Mutating a minibinder against a TetR family protein

The target was the transcriptional regulator TetR C-terminal Firmicutes type domain-containing protein from Acidaminococcus.

Target sequence: MDPKEKLGKALYHLLEKKHLHDITVDEIVRDAGLKQEDFDRYCKSKKELAHWVYLHILARHGRDILKSRCWSEALYKKFLLYKANLKFLQNLYTSCDVEDIRQTNRRFVRDAYHLMLKKAGADLKNPHIQFATEMVIYGSEEMTMRWILEGMEVPIEVMLVLFQESIPLIISQYFY

Starting binder sequence: MTEEEVRQRLRIAKFRLIMIQVVMEFMKEYGMSGDDEEIMADYKEEEAELERSIREAERELRRFQ

Folding the sequences together gives this model.
Amino acid sequence: MDPKEKLGKALYHLLEKKHLHDITVDEIVRDAGLKQEDFDRYCKSKKELAHWVYLHILARHGRDILKSRCWSEALYKKFLLYKANLKFLQNLYTSCDVEDIRQTNRRFVRDAYHLMLKKAGADLKNPHIQFATEMVIYGSEEMTMRWILEGMEVPIEVMLVLFQESIPLIISQYFY
Amino acid sequence: MTEEEVRQRLRIAKFRLIMIQVVMEFMKEYGMSGDDEEIMADYKEEEAELERSIREAERELRRFQ
């Protein structure tokens, strides 16, 4: 197993138990069975490693999401993935310095939505479409974070309906 | 296979292709580990299969026209 993978697995395990700011690099390296020198070699910071772990979860454990037939199915599976990682996500989002993670989430969603709209024949140069799309990107990222922090009390099925109903009319035909 | 079944297969393949291409681009940008090489290779193989499936579905649709 790659040393960064070992360090990331250790940080994930610690984040299930406590906030990022309460975790020391010494704890990370001990849990990984590594040394401080390994952390310094493979990681820029504890924050950088946390961001990398977050992306790693999306890229590796989201394979079901990639098999989705449409947007609503992909969103449902994304919520399932988030639910399976609730404690990690809560302890990550309540930590300082999460803006990089939030920006990455918005960029990922923006790239996917722009490709969906473009391939569906929508005019991405139309400023009305641009504005509506940005409203969905920012609103959905914020509402998902709040849902995580509130313990996911709203059922996934209800979240999906709320997200679908909140898509601006000008682009709603492309989200099914 | 009916025309509508072929159209549905095409829509699904196109959506899956979008998803896998975005994830692959993110993996390249955010510092892949050595263990990610196997995952990336699997995604590239799936991408190629989706592209073939799209071309095949498009050929089949032309037969209904």

All structures and outcomes here are computed predictions, and none was tested by experiment.

1. The first variant put isoleucine in place of Phe26 and methionine in place of Tyr30, both in the binder's first helix. The modelled interface deteriorated sharply, so the starting design remained the running best. Phe26 had rested on target Phe108, while Tyr30 had touched target His51, Leu55 and Thr104 and hydrogen-bonded to Arg107. Methionine has neither tyrosine's ring nor its hydroxyl, but the variant could not be placed reliably, and the two effects could not be separated.

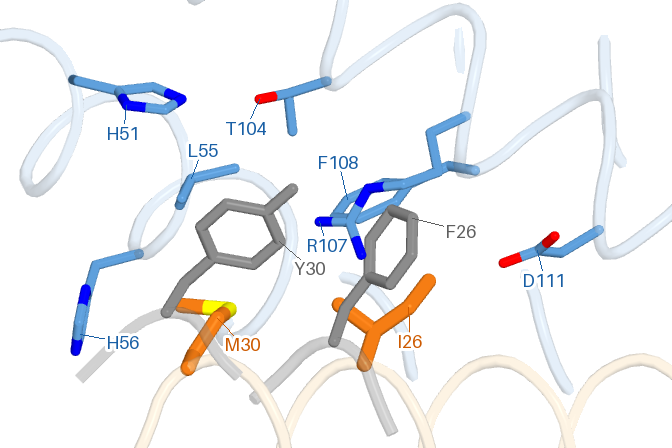
Methionine in place of Tyr30 and isoleucine in place of Phe26, with old side chains gray, new ones orange and target residues, including Leu55, Arg107 and Phe108, blue. These views use one predicted model apiece and draw its polar contacts as dashes; the text counts only contacts that most of the models share.

2. With phenylalanine in place of Val22 in the first helix and lysine in place of Asp35 in the second, the modelled interface deteriorated, and both were dropped. Phe22 met the same target residues as valine: Phe108, Asp111 and Ala112. Lys35 removed a like-charge pairing with target Glu5 and formed a salt bridge to target Asp2. However, binder Phe15, Val23 and Gly34 each lost a contact, suggesting that a good local charge match came with a poorer overall fit.

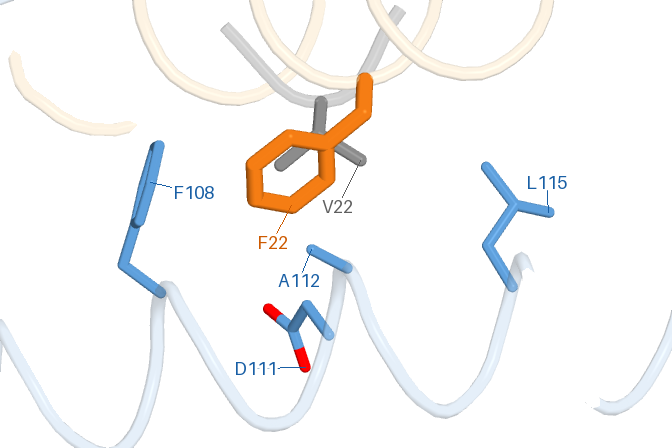
Phenylalanine in place of Val22, beside target Phe108, Asp111, Ala112 and Leu115.

3. Next came threonine in place of Ile20 in the first helix and lysine in place of Ser33 in the binder's loop. The modelled interface deteriorated, and neither was kept. Ile20 had only grazed target Leu66, whereas Ser33 had touched target Asp2 and hydrogen-bonded to Glu5. Lysine might seem suited to those acids, but no dependable structure emerged to show what either mutation did.

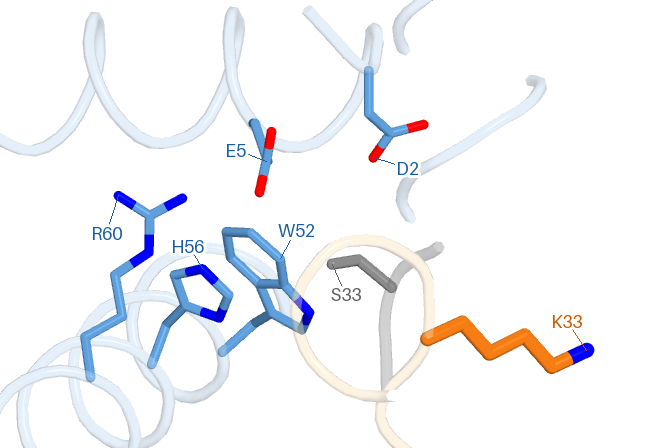
Lysine in place of Ser33, with target Asp2, Glu5, Trp52, His56 and Arg60.

4. On its own, isoleucine in place of Phe26 left the modelled interface about the same and was not adopted. Still hydrophobic, the new side chain kept target Phe108 and added Asp111, Ala112 and Leu115, while binder Phe15 lost target Ala74 and Met116. This tolerance suggests that the damage in variant 1 came from replacing Tyr30, alone or in combination.

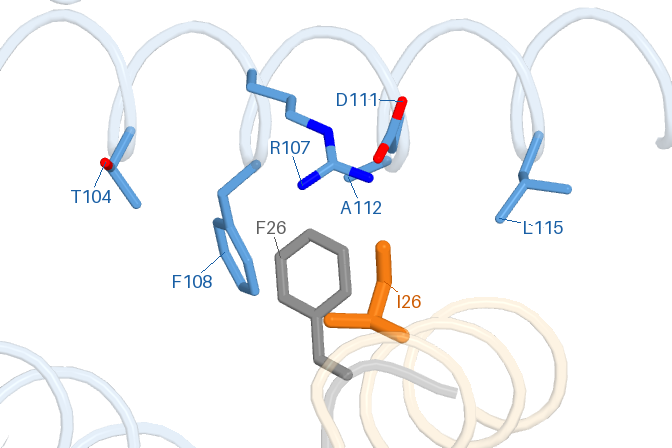
Isoleucine in place of Phe26, near target Phe108, Asp111, Ala112 and Leu115.

5. Glutamine in place of Ile18, in the first helix, made the modelled interface deteriorate and was discarded. Isoleucine had lain against target Leu115, Met116 and Lys119. Glutamine's amide may have reached into this largely nonpolar patch without finding hydrogen-bond partners, though the binder's placement was too uncertain to confirm that.

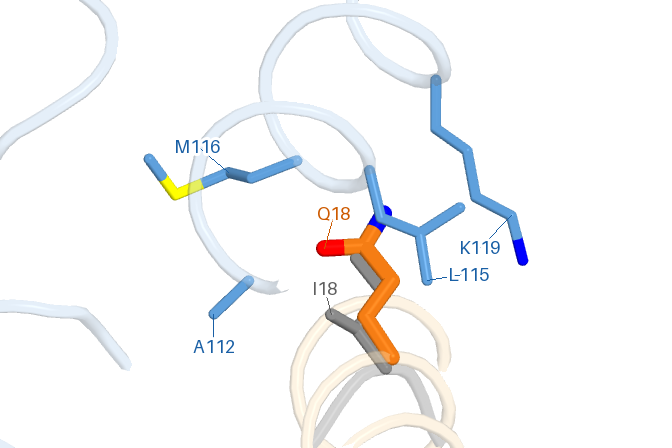
Glutamine in place of Ile18, with target Ala112, Leu115, Met116 and Lys119.

6. This variant combined leucine in place of Met19 in the first helix with glutamate in place of Asp42 in the second. The modelled interface improved, giving a new running best. Methionine had merely brushed target Ile65, Leu66 and Ala74, but leucine settled against Leu66, and Glu42 preserved the salt bridge to target Arg63. Binder Arg16 moved its hydrogen bond from the backbone of target Lys67 to that of Leu66. Snugger hydrophobic packing is a plausible cause, although neither mutation was tested alone.

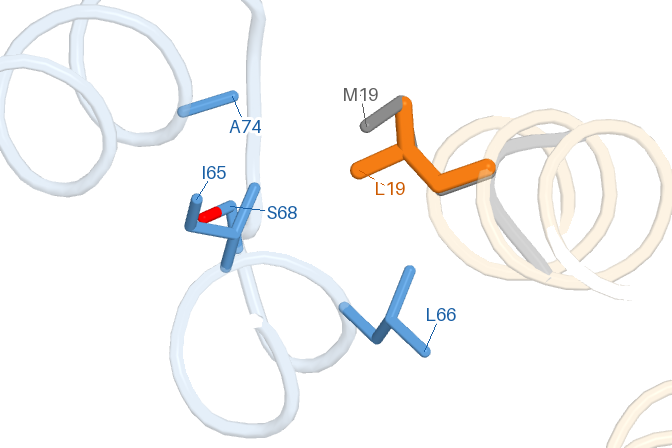
Leucine in place of Met19, beside target Ile65, Leu66, Ser68 and Ala74.

7. With methionine in place of Phe15 in the first helix and arginine in place of Glu42, the modelled interface deteriorated greatly, and both were rejected. The Phe15 ring had nestled among target Ser68, Arg69, Cys70, Trp71, Ala74 and Met116, a site that flexible methionine may fill poorly. Arginine put a positive charge where an acid had paired with target Arg63. Either could explain why no trustworthy bound arrangement was found.

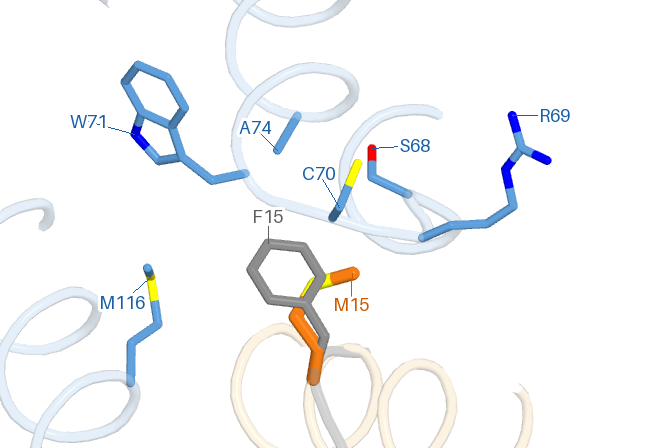
Methionine in place of Phe15, overlaid on the earlier design's pose, with target Ser68, Arg69, Cys70, Trp71, Ala74 and Met116.

8. The modelled interface held steady with methionine in place of Ile18, and the running best stood. Methionine touched target Leu115, Met116 and Lys119 just as isoleucine had, so these two nonpolar side chains appeared interchangeable here.

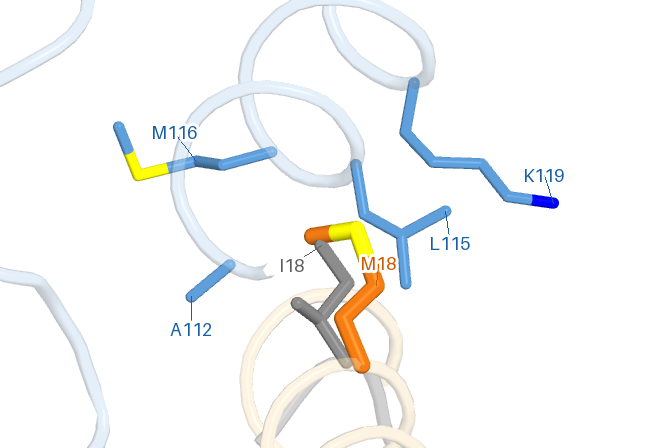
Methionine in place of Ile18, near target Leu115, Met116 and Lys119.

9. Glutamate in place of Arg11, in the first helix, caused the modelled interface to deteriorate severely, so arginine stayed. Both side chains made only glancing contact with target Tyr176, and the hydrogen bond from binder Arg16 returned from the backbone of target Leu66 to that of Lys67. These small shifts do not explain so large a loss. The charge reversal may have acted at longer range or within the binder itself.

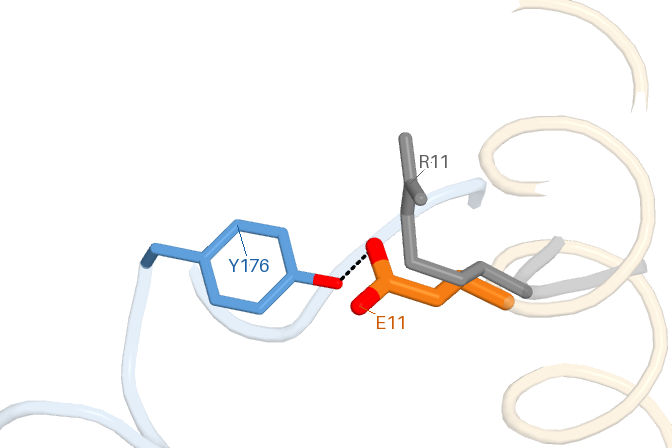
Glutamate in place of Arg11, with target Tyr176.

10. Lysine in place of Ser33 was paired with aspartate in place of Tyr43, in the second helix. The modelled interface was essentially unchanged, and the pair was set aside. Lys33 lost serine's hydrogen bond to target Glu5 and found no lasting partner. Tyr43 had leaned on target Arg63 and Leu66 and hydrogen-bonded to the Ala59 backbone. Asp43 instead formed a salt bridge to target Arg63 as binder Glu42 lost its own, so one acid took over from another.

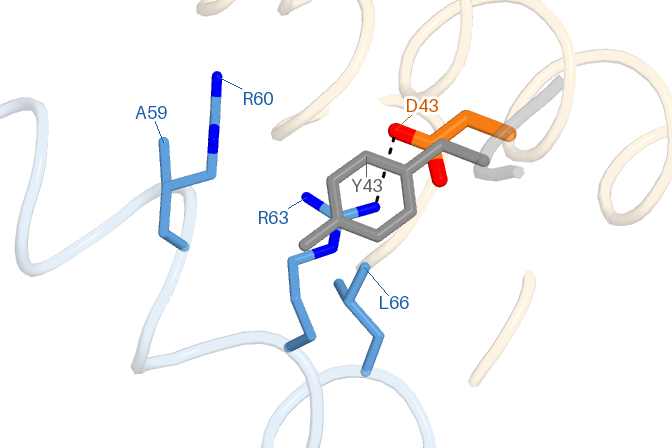
Aspartate in place of Tyr43, near target Ala59, Arg60, Arg63 and Leu66.

11. With serine in place of Ile18, the modelled interface improved, and this variant became the running best. Serine kept target Leu115 and Lys119 but gave up Met116. The gains came nearby: binder Lys14 and Leu17 now lay against target Lys119, and Lys14 also hydrogen-bonded to its backbone. A small side chain probably let the helix sit closer, which would explain why the larger glutamine and methionine had brought no benefit.

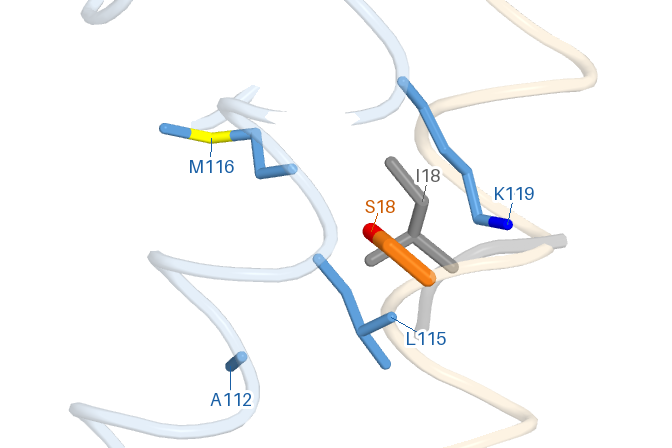
Serine in place of Ile18, beside target Ala112, Leu115, Met116 and Lys119.

12. Isoleucine in place of Phe26, now on the Ser18 background, made no real difference to the modelled interface and was not retained. The ring had contacted target Thr104, Arg107 and Phe108, whereas isoleucine contacted Leu55 and Phe108. Binder Glu25 gained contact with target Phe108 as binder Val23 lost it, so the packing seemed simply to be redistributed.

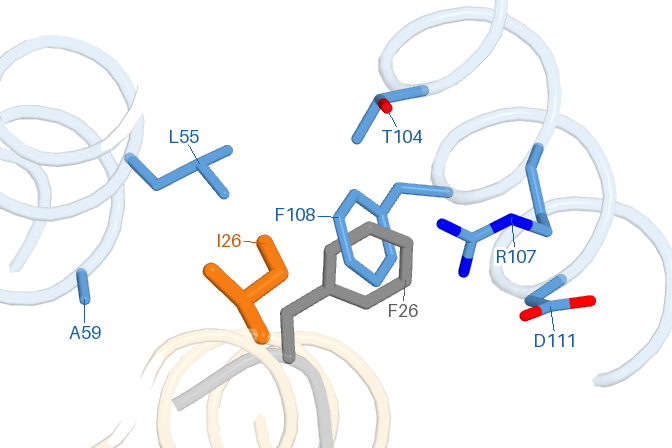
Isoleucine in place of Phe26, with target Leu55, Thr104, Arg107 and Phe108.

13. Proline in place of Met32 in the loop, together with tyrosine in place of Ile39 in the second helix, left the modelled interface much as it was. Neither was carried forward. Position 32 had no consistent target contact before or after, and Tyr39 rested on target Arg60 as isoleucine had. The larger ring apparently added little.

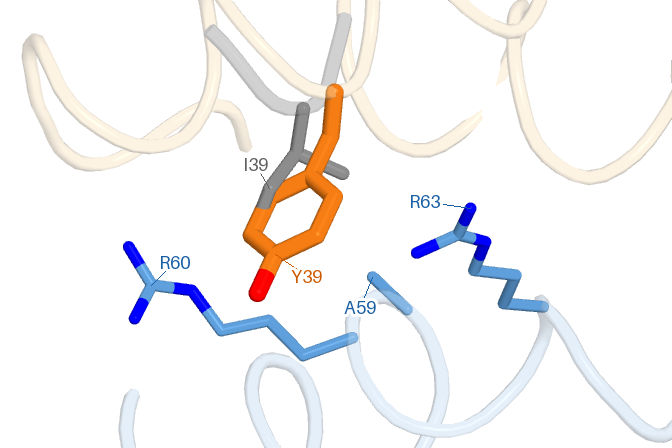
Tyrosine in place of Ile39, near target Ala59, Arg60 and Arg63.

14. The second helix received glutamate in place of Asp35 and aspartate in place of Tyr43. The modelled interface improved, and both joined the running best. Like aspartate, Glu35 lay near the negative charge of target Glu5, but the longer side chain also formed a salt bridge to target Arg60. Asp43 again traded tyrosine's contacts for the bridge to target Arg63 formerly held by binder Glu42, and the backbone of binder Gly31 gained a hydrogen bond to target Trp52. Engaging both arginines probably helped, but neither mutation was isolated.

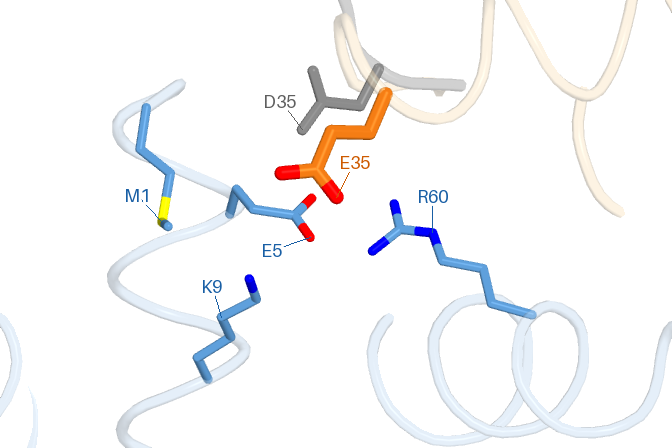
Glutamate in place of Asp35, with target Met1, Glu5, Lys9 and Arg60.

15. Leucine in place of Phe26 and aspartate in place of Glu35 made the modelled interface deteriorate, so the running best was kept. Leu26 lost target Arg107, kept Phe108 and added Asp111, Ala112 and Leu115. The shorter Asp35 lost the bridge to target Arg60, and binder Lys14 let go of target Lys119. The result fits a need for glutamate's reach, though leucine may have contributed.

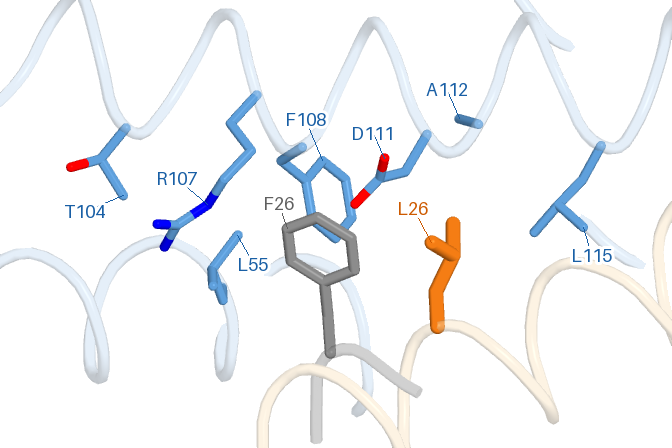
Leucine in place of Phe26, near target Arg107, Phe108, Asp111, Ala112 and Leu115.

16. With isoleucine in place of Phe26 and tyrosine in place of Ile39, the modelled interface stayed about level, and neither was adopted. Ile26 exchanged target Arg107 for Leu55 while keeping Phe108, and Tyr39 reached target Arg63 as well as Arg60. Losses elsewhere, including the hydrogen bond from binder Tyr30 to target Arg107, may have offset the gains.

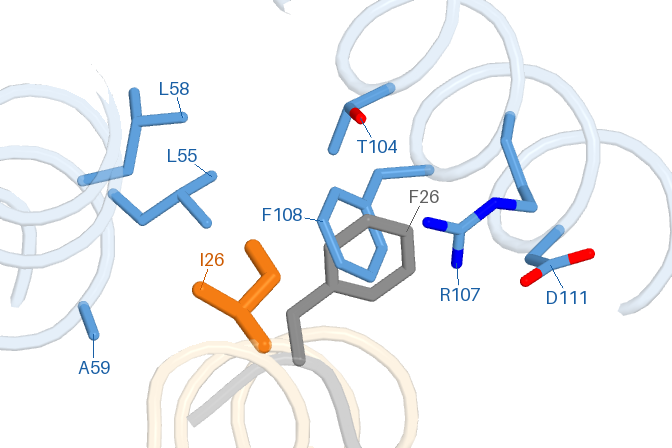
Isoleucine in place of Phe26, beside target Leu55, Arg107 and Phe108.

The overall best was variant 14, whose modelled interface was confidently predicted and greatly improved over the start. It carried serine in place of Ile18, leucine in place of Met19, glutamate in place of both Asp35 and Asp42, and aspartate in place of Tyr43.

Final binder sequence: MTEEEVRQRLRIAKFRLSLIQVVMEFMKEYGMSGEDEEIMAEDKEEEAELERSIREAERELRRFQ

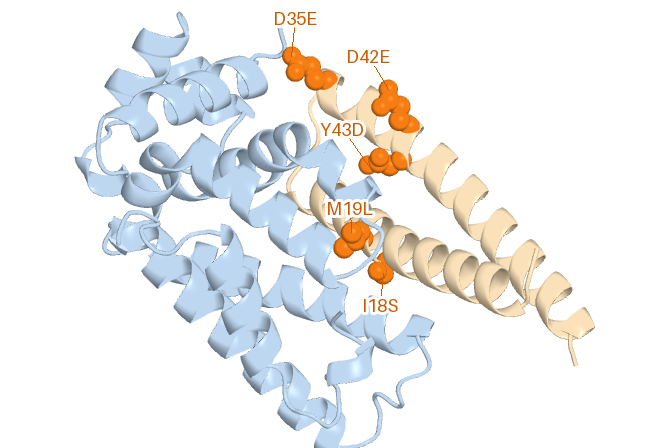
The final complex, with the target pale blue, the binder pale orange and side chains that differ from the start as orange spheres.

For this target, the predictions favored a first helix with a largely hydrophobic face. Binder Phe15 sat in the site around target Trp71, Leu19 against target Ile65 and Leu66, and Val22, Val23 and Phe26 around target Phe108, with isoleucine tolerated at position 26. Binder position 18 did best with a small serine, which appeared to let its neighbors reach target Lys119. Binder Glu29 and Tyr30 engaged target Arg107. In the second helix, the predictions favored acids able to reach the target's arginines, with Glu35 and Asp36 pairing with Arg60, and Asp43 with Arg63.

The predictions argued most directly against glutamate at binder position 11 and glutamine at 18. Evidence from paired mutations also cautioned against replacing binder Phe15 or Tyr30 with methionine, enlarging Val22, putting threonine at 20 or arginine at 42, and shortening Glu35.